A glutamate on a loop sat at the center of this site on the Pseudomonas (S)-ureidoglycine aminohydrolase cupin domain-containing protein, with several loops of a nanobody gathered around it. No binding was measured: every structure and outcome here came from a structure prediction model.

Target sequence: MRKSAPNFAPRYTFTSPTPVGQPLGEPVALTRTAAHRPLADGNGVTGIWECTPGRFRRQVEQAEYSYIVSGEGRFTPDEGQAVEFRAGDALYFAAATQGTWDIRQTVRKTYLIFD

Starting nanobody: QVQLVESGGGLVQAGGSLRLSCAVSGRISSVYSVGWFRQAPGKEREFVAGISWRVDITYVADSAKGRFTISRDNAKNSVYLQMDSLKPEDTALYYCAARTQFAYDFWDSPDEYDYWGQGTQVTVSS

Predicted structure:
Amino acid sequence: MRKSAPNFAPRYTFTSPTPVGQPLGEPVALTRTAAHRPLADGNGVTGIWECTPGRFRRQVEQAEYSYIVSGEGRFTPDEGQAVEFRAGDALYFAAATQGTWDIRQTVRKTYLIFD
Amino acid sequence: QVQLVESGGGLVQAGGSLRLSCAVSGRISSVYSVGWFRQAPGKEREFVAGISWRVDITYVADSAKGRFTISRDNAKNSVYLQMDSLKPEDTALYYCAARTQFAYDFWDSPDEYDYWGQGTQVTVSS
């Protein structure tokens, strides 16, 4: 049985919302991040990402594991099969993945980026 | 610590080309990516193009897409910005910068880059 973390601080300090760098039409998605912190060994980071609806290009430099807390959308890699996702889904992105996000309902996700 | 030295700036007529170079030295193994930024007088510093040091991905800002190409030479630890079809609005001081920390959404945010060159001036006459 997974235990809960009762001392986890629920309060987040999110960055100011910023338009995605490579939007594909309207609406232009806005992103913000919170709780961004390095892993203890210095070889990765974890955090929280929110993104409002929109289509946009995204480059994933380093491998990323993400869990979708809320929202839904699709990621279509330039090479490979498109992935529909919604709350409760886990996503893995290999390093150097490039593709298109199509966020249909505001997504909040946790991420772990590592080498 | 990482050092970056830009070169290749100058005066060029509209429609012309320039190639900027950024020589990267020091603790190269700590570099995740290198980006080119520019700053015109009275404006904020603006992302132009970026290239990963670890994998084969590049990103070029919309204002430069189709005109500028970023590349690297691993043997020389150098990054190049090929600028074609130059316009007067490309006139700016051009900086290269290195990111040595992990980041999410890192390409176009200058706050994610922790080492900066001195800059090289590009002036495009009409």

Numbering runs sequentially along each chain, not by an antibody scheme. The glutamate, target E61, met the binder's S52, V55 and I57 in CDR2 and R99 and F106 in CDR3. Each step changed the incumbent, the best design so far, and was compared with it.

## Step 1: Isoleucine 57

I57→L, in CDR2, was predicted to improve binding and became the incumbent. Isoleucine had rested against target E61 and A96, while leucine met Q59, E61 and Q98. Branching farther from the backbone may have helped it reach the glutamines.

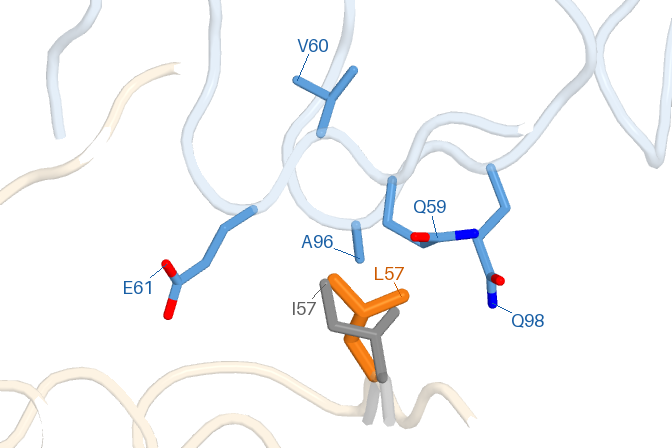
I57→L beside target Q59, E61, A96 and Q98, with the old side chain gray, the new one orange and target residues blue. Here and below, any dashes link polar atoms that lie close in one sampled model; the text follows the consensus of the predictions, so the two can differ.

## Step 2: Serine 52

S52→Y was inferior by the score and was dropped. This CDR2 serine had hydrogen-bonded to target E61. With tyrosine, the model found no reliable placement for the nanobody, perhaps because the ring needed too much room.

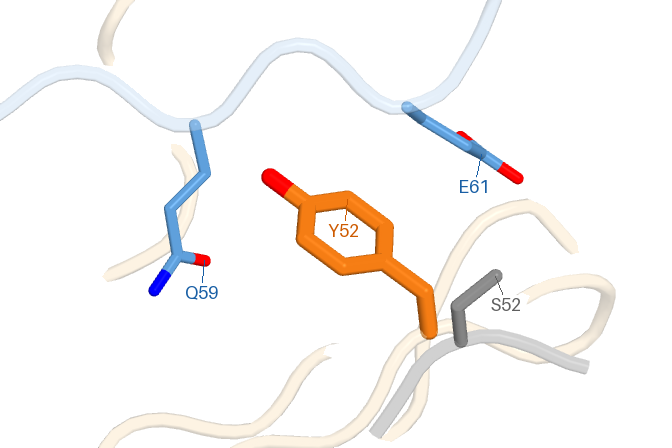
S52→Y near target Q59 and E61.

## Step 3: Positions 59, 104 and 108

Y59→H + Y104→E + D108→S was much less likely to bind, by the model, and was discarded. Binder Y59 had touched target Q22, and D108 had grazed G21. Y104, in CDR3, had lain against target W49, Y111 and I113 and hydrogen-bonded to E64 and K109. The variant's position was uncertain. Putting an acid near E64 was a plausible cause, but no change was tested alone.

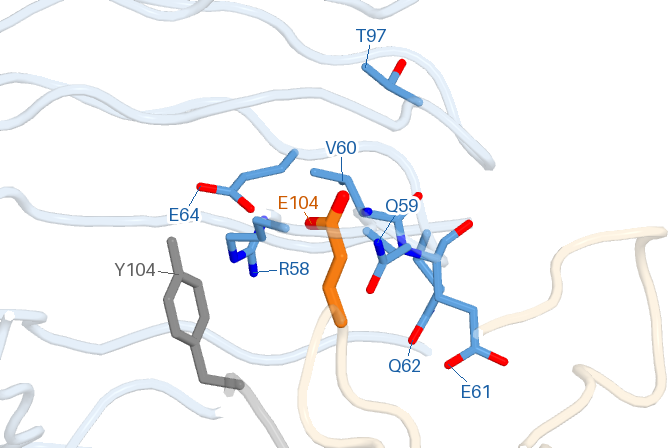
Y104→E, laid onto the earlier design's pose, near target R58, E61 and E64.

## Step 4: Phenylalanine 102

F102→I, in CDR3, was superior by the score and was kept. Isoleucine retained the ring's contacts with target V45 and I113, added G44, and hydrogen-bonded through its backbone to H36. Elsewhere, binder Y32 gained a hydrogen bond to target D115. The more compact hydrophobic group may have let the loop settle closer.

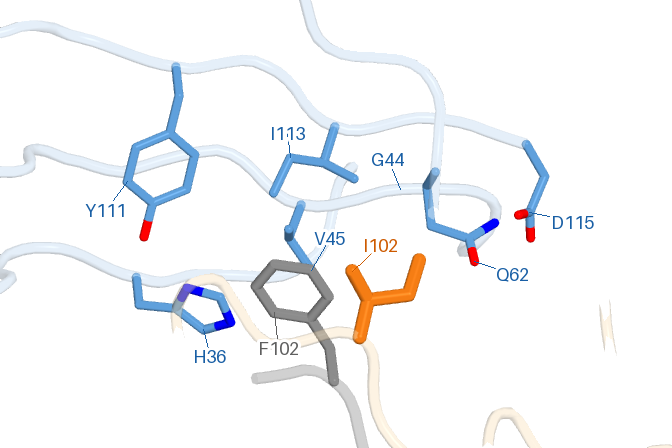
I102, from F102→I, among target H36, G44, V45 and I113.

## Step 5: Positions 57, 102 and 104

L57→I + I102→R + Y104→R was predicted to impair binding severely and was rejected. The model could not dock it with confidence. Besides undoing step 1, it put positive charges where the binder had covered target V45, W49, Y111 and I113. That largely nonpolar surface probably suited arginine poorly, though the individual effects were unresolved.

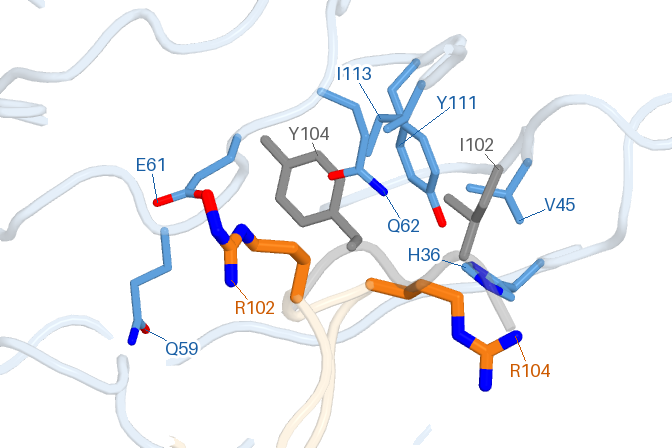
Y104→R and I102→R near target H36, V45, Y111 and I113.

## Step 6: Serine 33

S33→K, in CDR1, was far inferior by the score and was set aside. Serine had only brushed target E61, whereas lysine formed a salt bridge with it. However, binder R99 lost its own bridge to E61, and V55 lost contact too. The new charge apparently displaced existing partners.

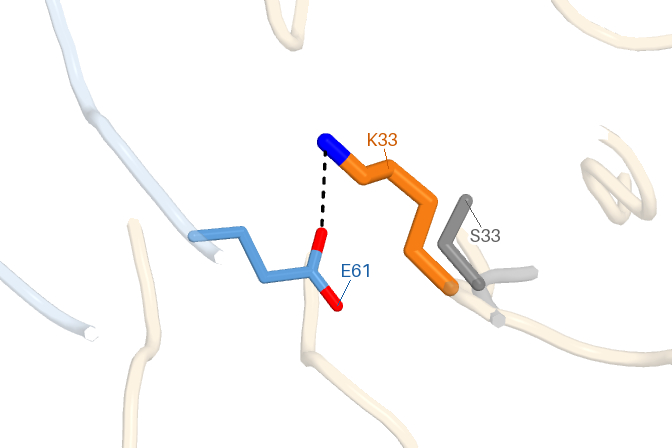
S33→K beside target E61.

## Step 7: Tyrosine 104

Y104→H was more likely to bind, by the model, and became the incumbent. Histidine preserved the contacts with target W49, Y111 and I113, the hydrogen bond to K109 and the backbone bond to R58. Neighboring binder D105 gained a hydrogen bond to W49. A smaller polar ring may have fitted this mixed surface more comfortably.

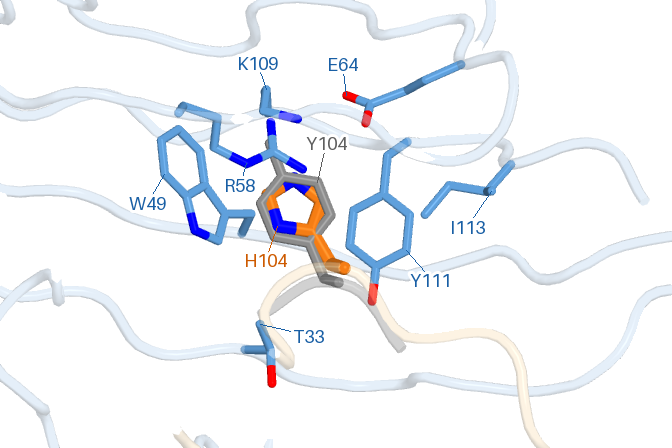
Y104→H among target W49, R58, K109, Y111 and I113.

## Step 8: Arginine 54

R54→V was predicted to impair binding substantially and was dropped. The CDR2 arginine had formed a salt bridge with target D115. Valine, short and uncharged, merely skimmed E61 and Q62. Binder Y32 and S52 also lost packing, suggesting that the bridge had steadied its surroundings.

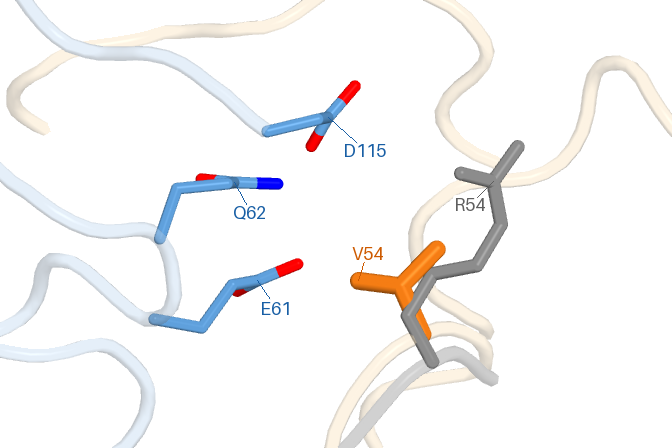
R54→V near target E61, Q62 and D115.

## Step 9: Leucine 57

L57→S was inferior by the score, so leucine stayed. Serine hydrogen-bonded to target Q59 but gave up the packing against Q59, E61, A96 and Q98. The polar bond seemed a poor exchange for that coverage.

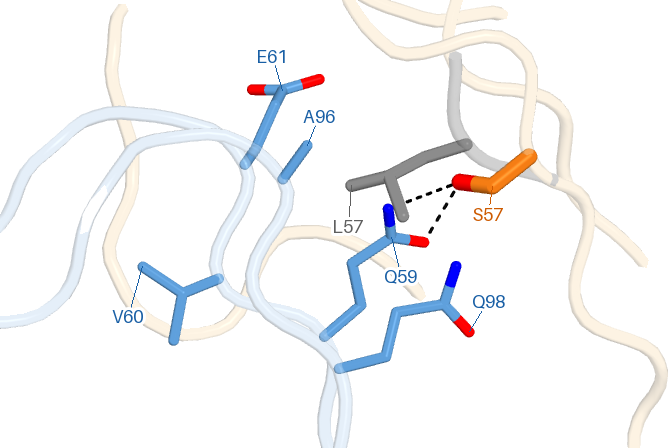
L57→S beside target Q59, E61, A96 and Q98.

## Step 10: Positions 102 and 104

I102→P + H104→R was far less likely to bind, by the model, and was rejected. Proline, which has no backbone NH, kept target G44 and V45 but lost I113 and the bond to H36. Arginine touched H36 instead of histidine's partners W49, Y111, I113 and K109. Either change could have been responsible.

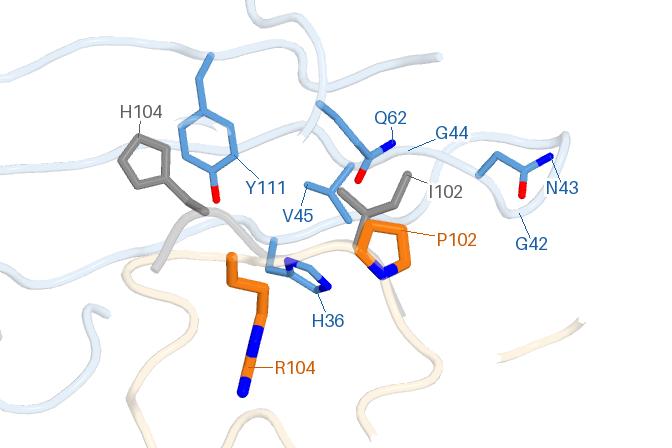
I102→P and H104→R near target H36, G44, V45 and Y111.

## Step 11: Positions 32 and 59

Y32→F + Y59→R was predicted to improve binding and was carried forward. In CDR1, phenylalanine still lay against target Q62 and D115, without tyrosine's hydrogen bond. In CDR2, arginine rested on target G21 and Q22, giving up a bond to G21's backbone. Binder T58 regained a backbone bond to target Q59, but the contacts did not clearly explain the gain or credit either change.

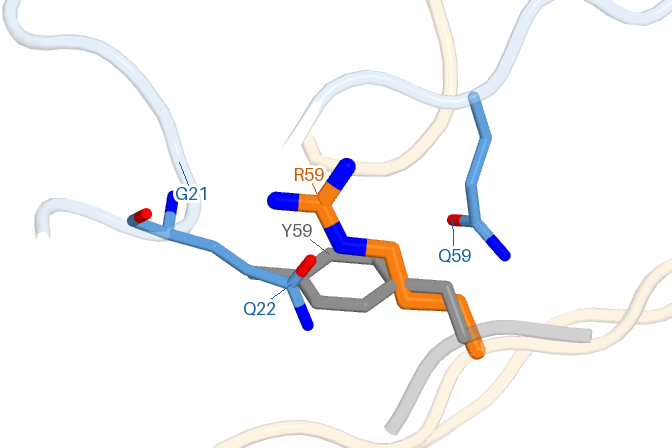
Y59→R beside target G21, Q22 and Q59.

## Step 12: Positions 32 and 57

F32→Y + L57→R was far inferior by the score and was discarded. Binder F32 had touched target Q62 and D115, and L57 had covered E61, A96 and Q98, but the variant had no dependable binding position. Since earlier incumbents had carried tyrosine, the long, charged arginine was the likelier culprit, though it was not tested alone.

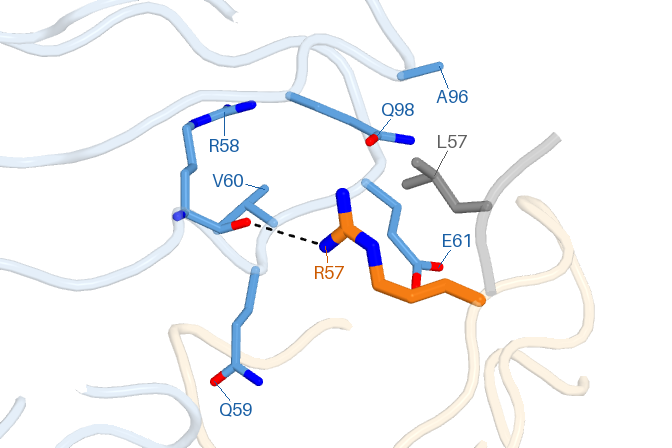
L57→R near target Q59, E61, A96 and Q98.

## Step 13: Tryptophan 107

W107→L was less likely to bind, by the model, and was not kept. This CDR3 tryptophan had hydrogen-bonded to target Q59. Leucine, smaller and lacking a side-chain donor, made no consistent contact.

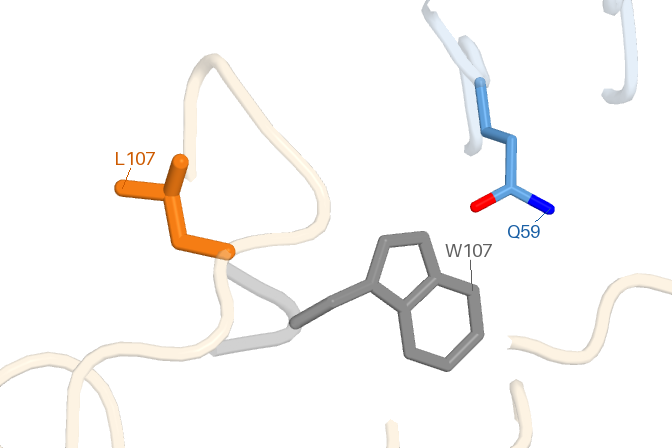
W107→L near target Q59.

## Step 14: Aspartate 105

D105→A, in CDR3, was predicted to impair binding sharply and was dropped. Aspartate had formed a salt bridge with target R58 and a hydrogen bond with W49. Alanine could supply neither and scarcely reached R58. Binder V55 and F106 also slipped off target E61.

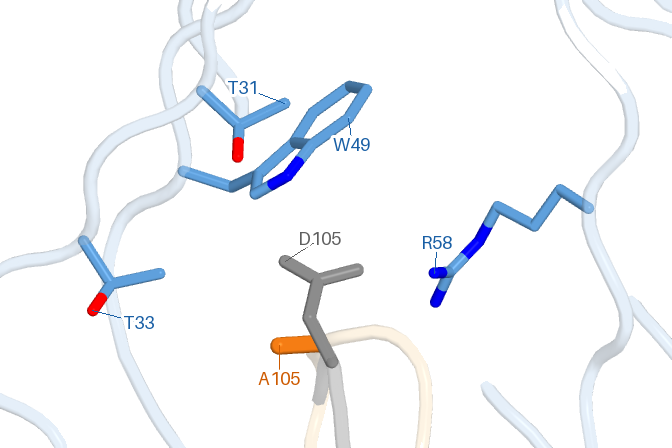
D105→A beside target W49 and R58.

## Step 15: Positions 32, 56 and 58

F32→L + D56→P + T58→H was superior by the score and became the incumbent. Leucine exchanged packing on target Q62 and D115 for glancing contact with E61 and Q62. In CDR2, proline grazed target A96 where aspartate had had no steady partner, and histidine kept threonine's backbone bond to Q59. Proline might have stiffened the loop, but the contacts left the gain unexplained and no change was isolated.

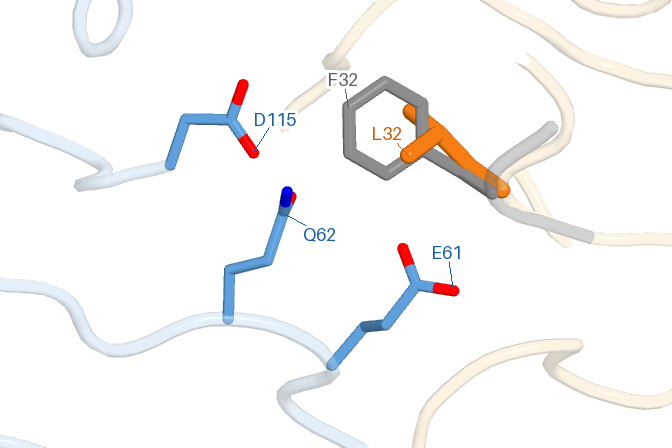
F32→L near target E61, Q62 and D115.

## Step 16: Aspartate 105 again

D105→G was inferior by the score and was rejected. Like alanine, glycine lost the interactions that aspartate's side chain made with target R58 and W49. It did form a backbone bond to R58, which may explain why the setback was milder than alanine's against its own incumbent.

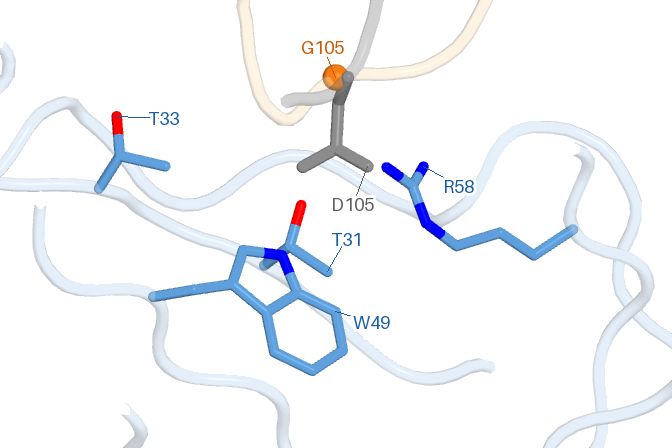
D105→G beside target W49 and R58.

## Step 17: Phenylalanine 106

F106→V was less likely to bind, by the model, and was set aside. The CDR3 ring had leaned on target E61, while valine, presumably too short, found no lasting contact. Binder W107 also lost its packing on target Q59.

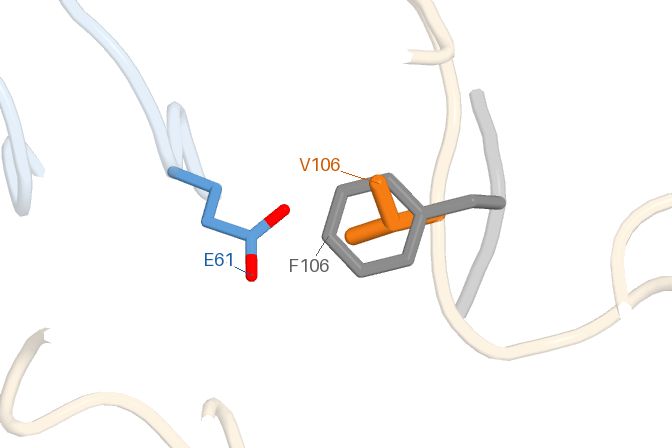
F106→V near target E61.

## What the target wanted

The best design came from step 15 and carried Y32→L + D56→P + I57→L + T58→H + Y59→R + F102→I + Y104→H. It was far superior to the start by the score, with a confidently modelled interface.

Final nanobody: QVQLVESGGGLVQAGGSLRLSCAVSGRISSVLSVGWFRQAPGKEREFVAGISWRVPLHRVADSAKGRFTISRDNAKNSVYLQMDSLKPEDTALYYCAARTQIAHDFWDSPDEYDYWGQGTQVTVSS

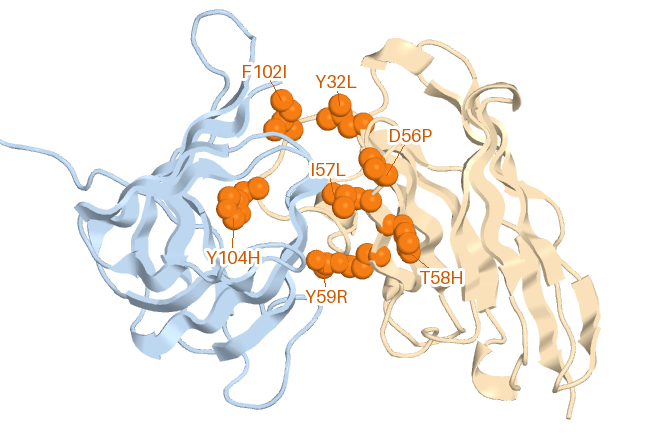
The final complex, with the target pale blue, the binder pale orange and side chains that differ from the start as orange spheres.

The predictions favored keeping the binder's charge pairs: R54 with target D115, D105 with target R58, and R99 with target E61. Around E61, they preferred a small hydrogen-bonding S52, leucine at 57 and a ring at 106, with tryptophan at 107 reaching target Q59. They also favored a compact hydrophobic residue at 102 against target V45 and I113, and histidine at 104 between W49, Y111 and K109. The choices at binder 32, 56, 58 and 59 were supported only in combination.

The model disfavored bulk at 52, a competing lysine at 33, and trimming 54, 105, 106 or 107. Arginine at 57, 102 or 104 and glutamate at 104 also looked best avoided, although each appeared only alongside other changes.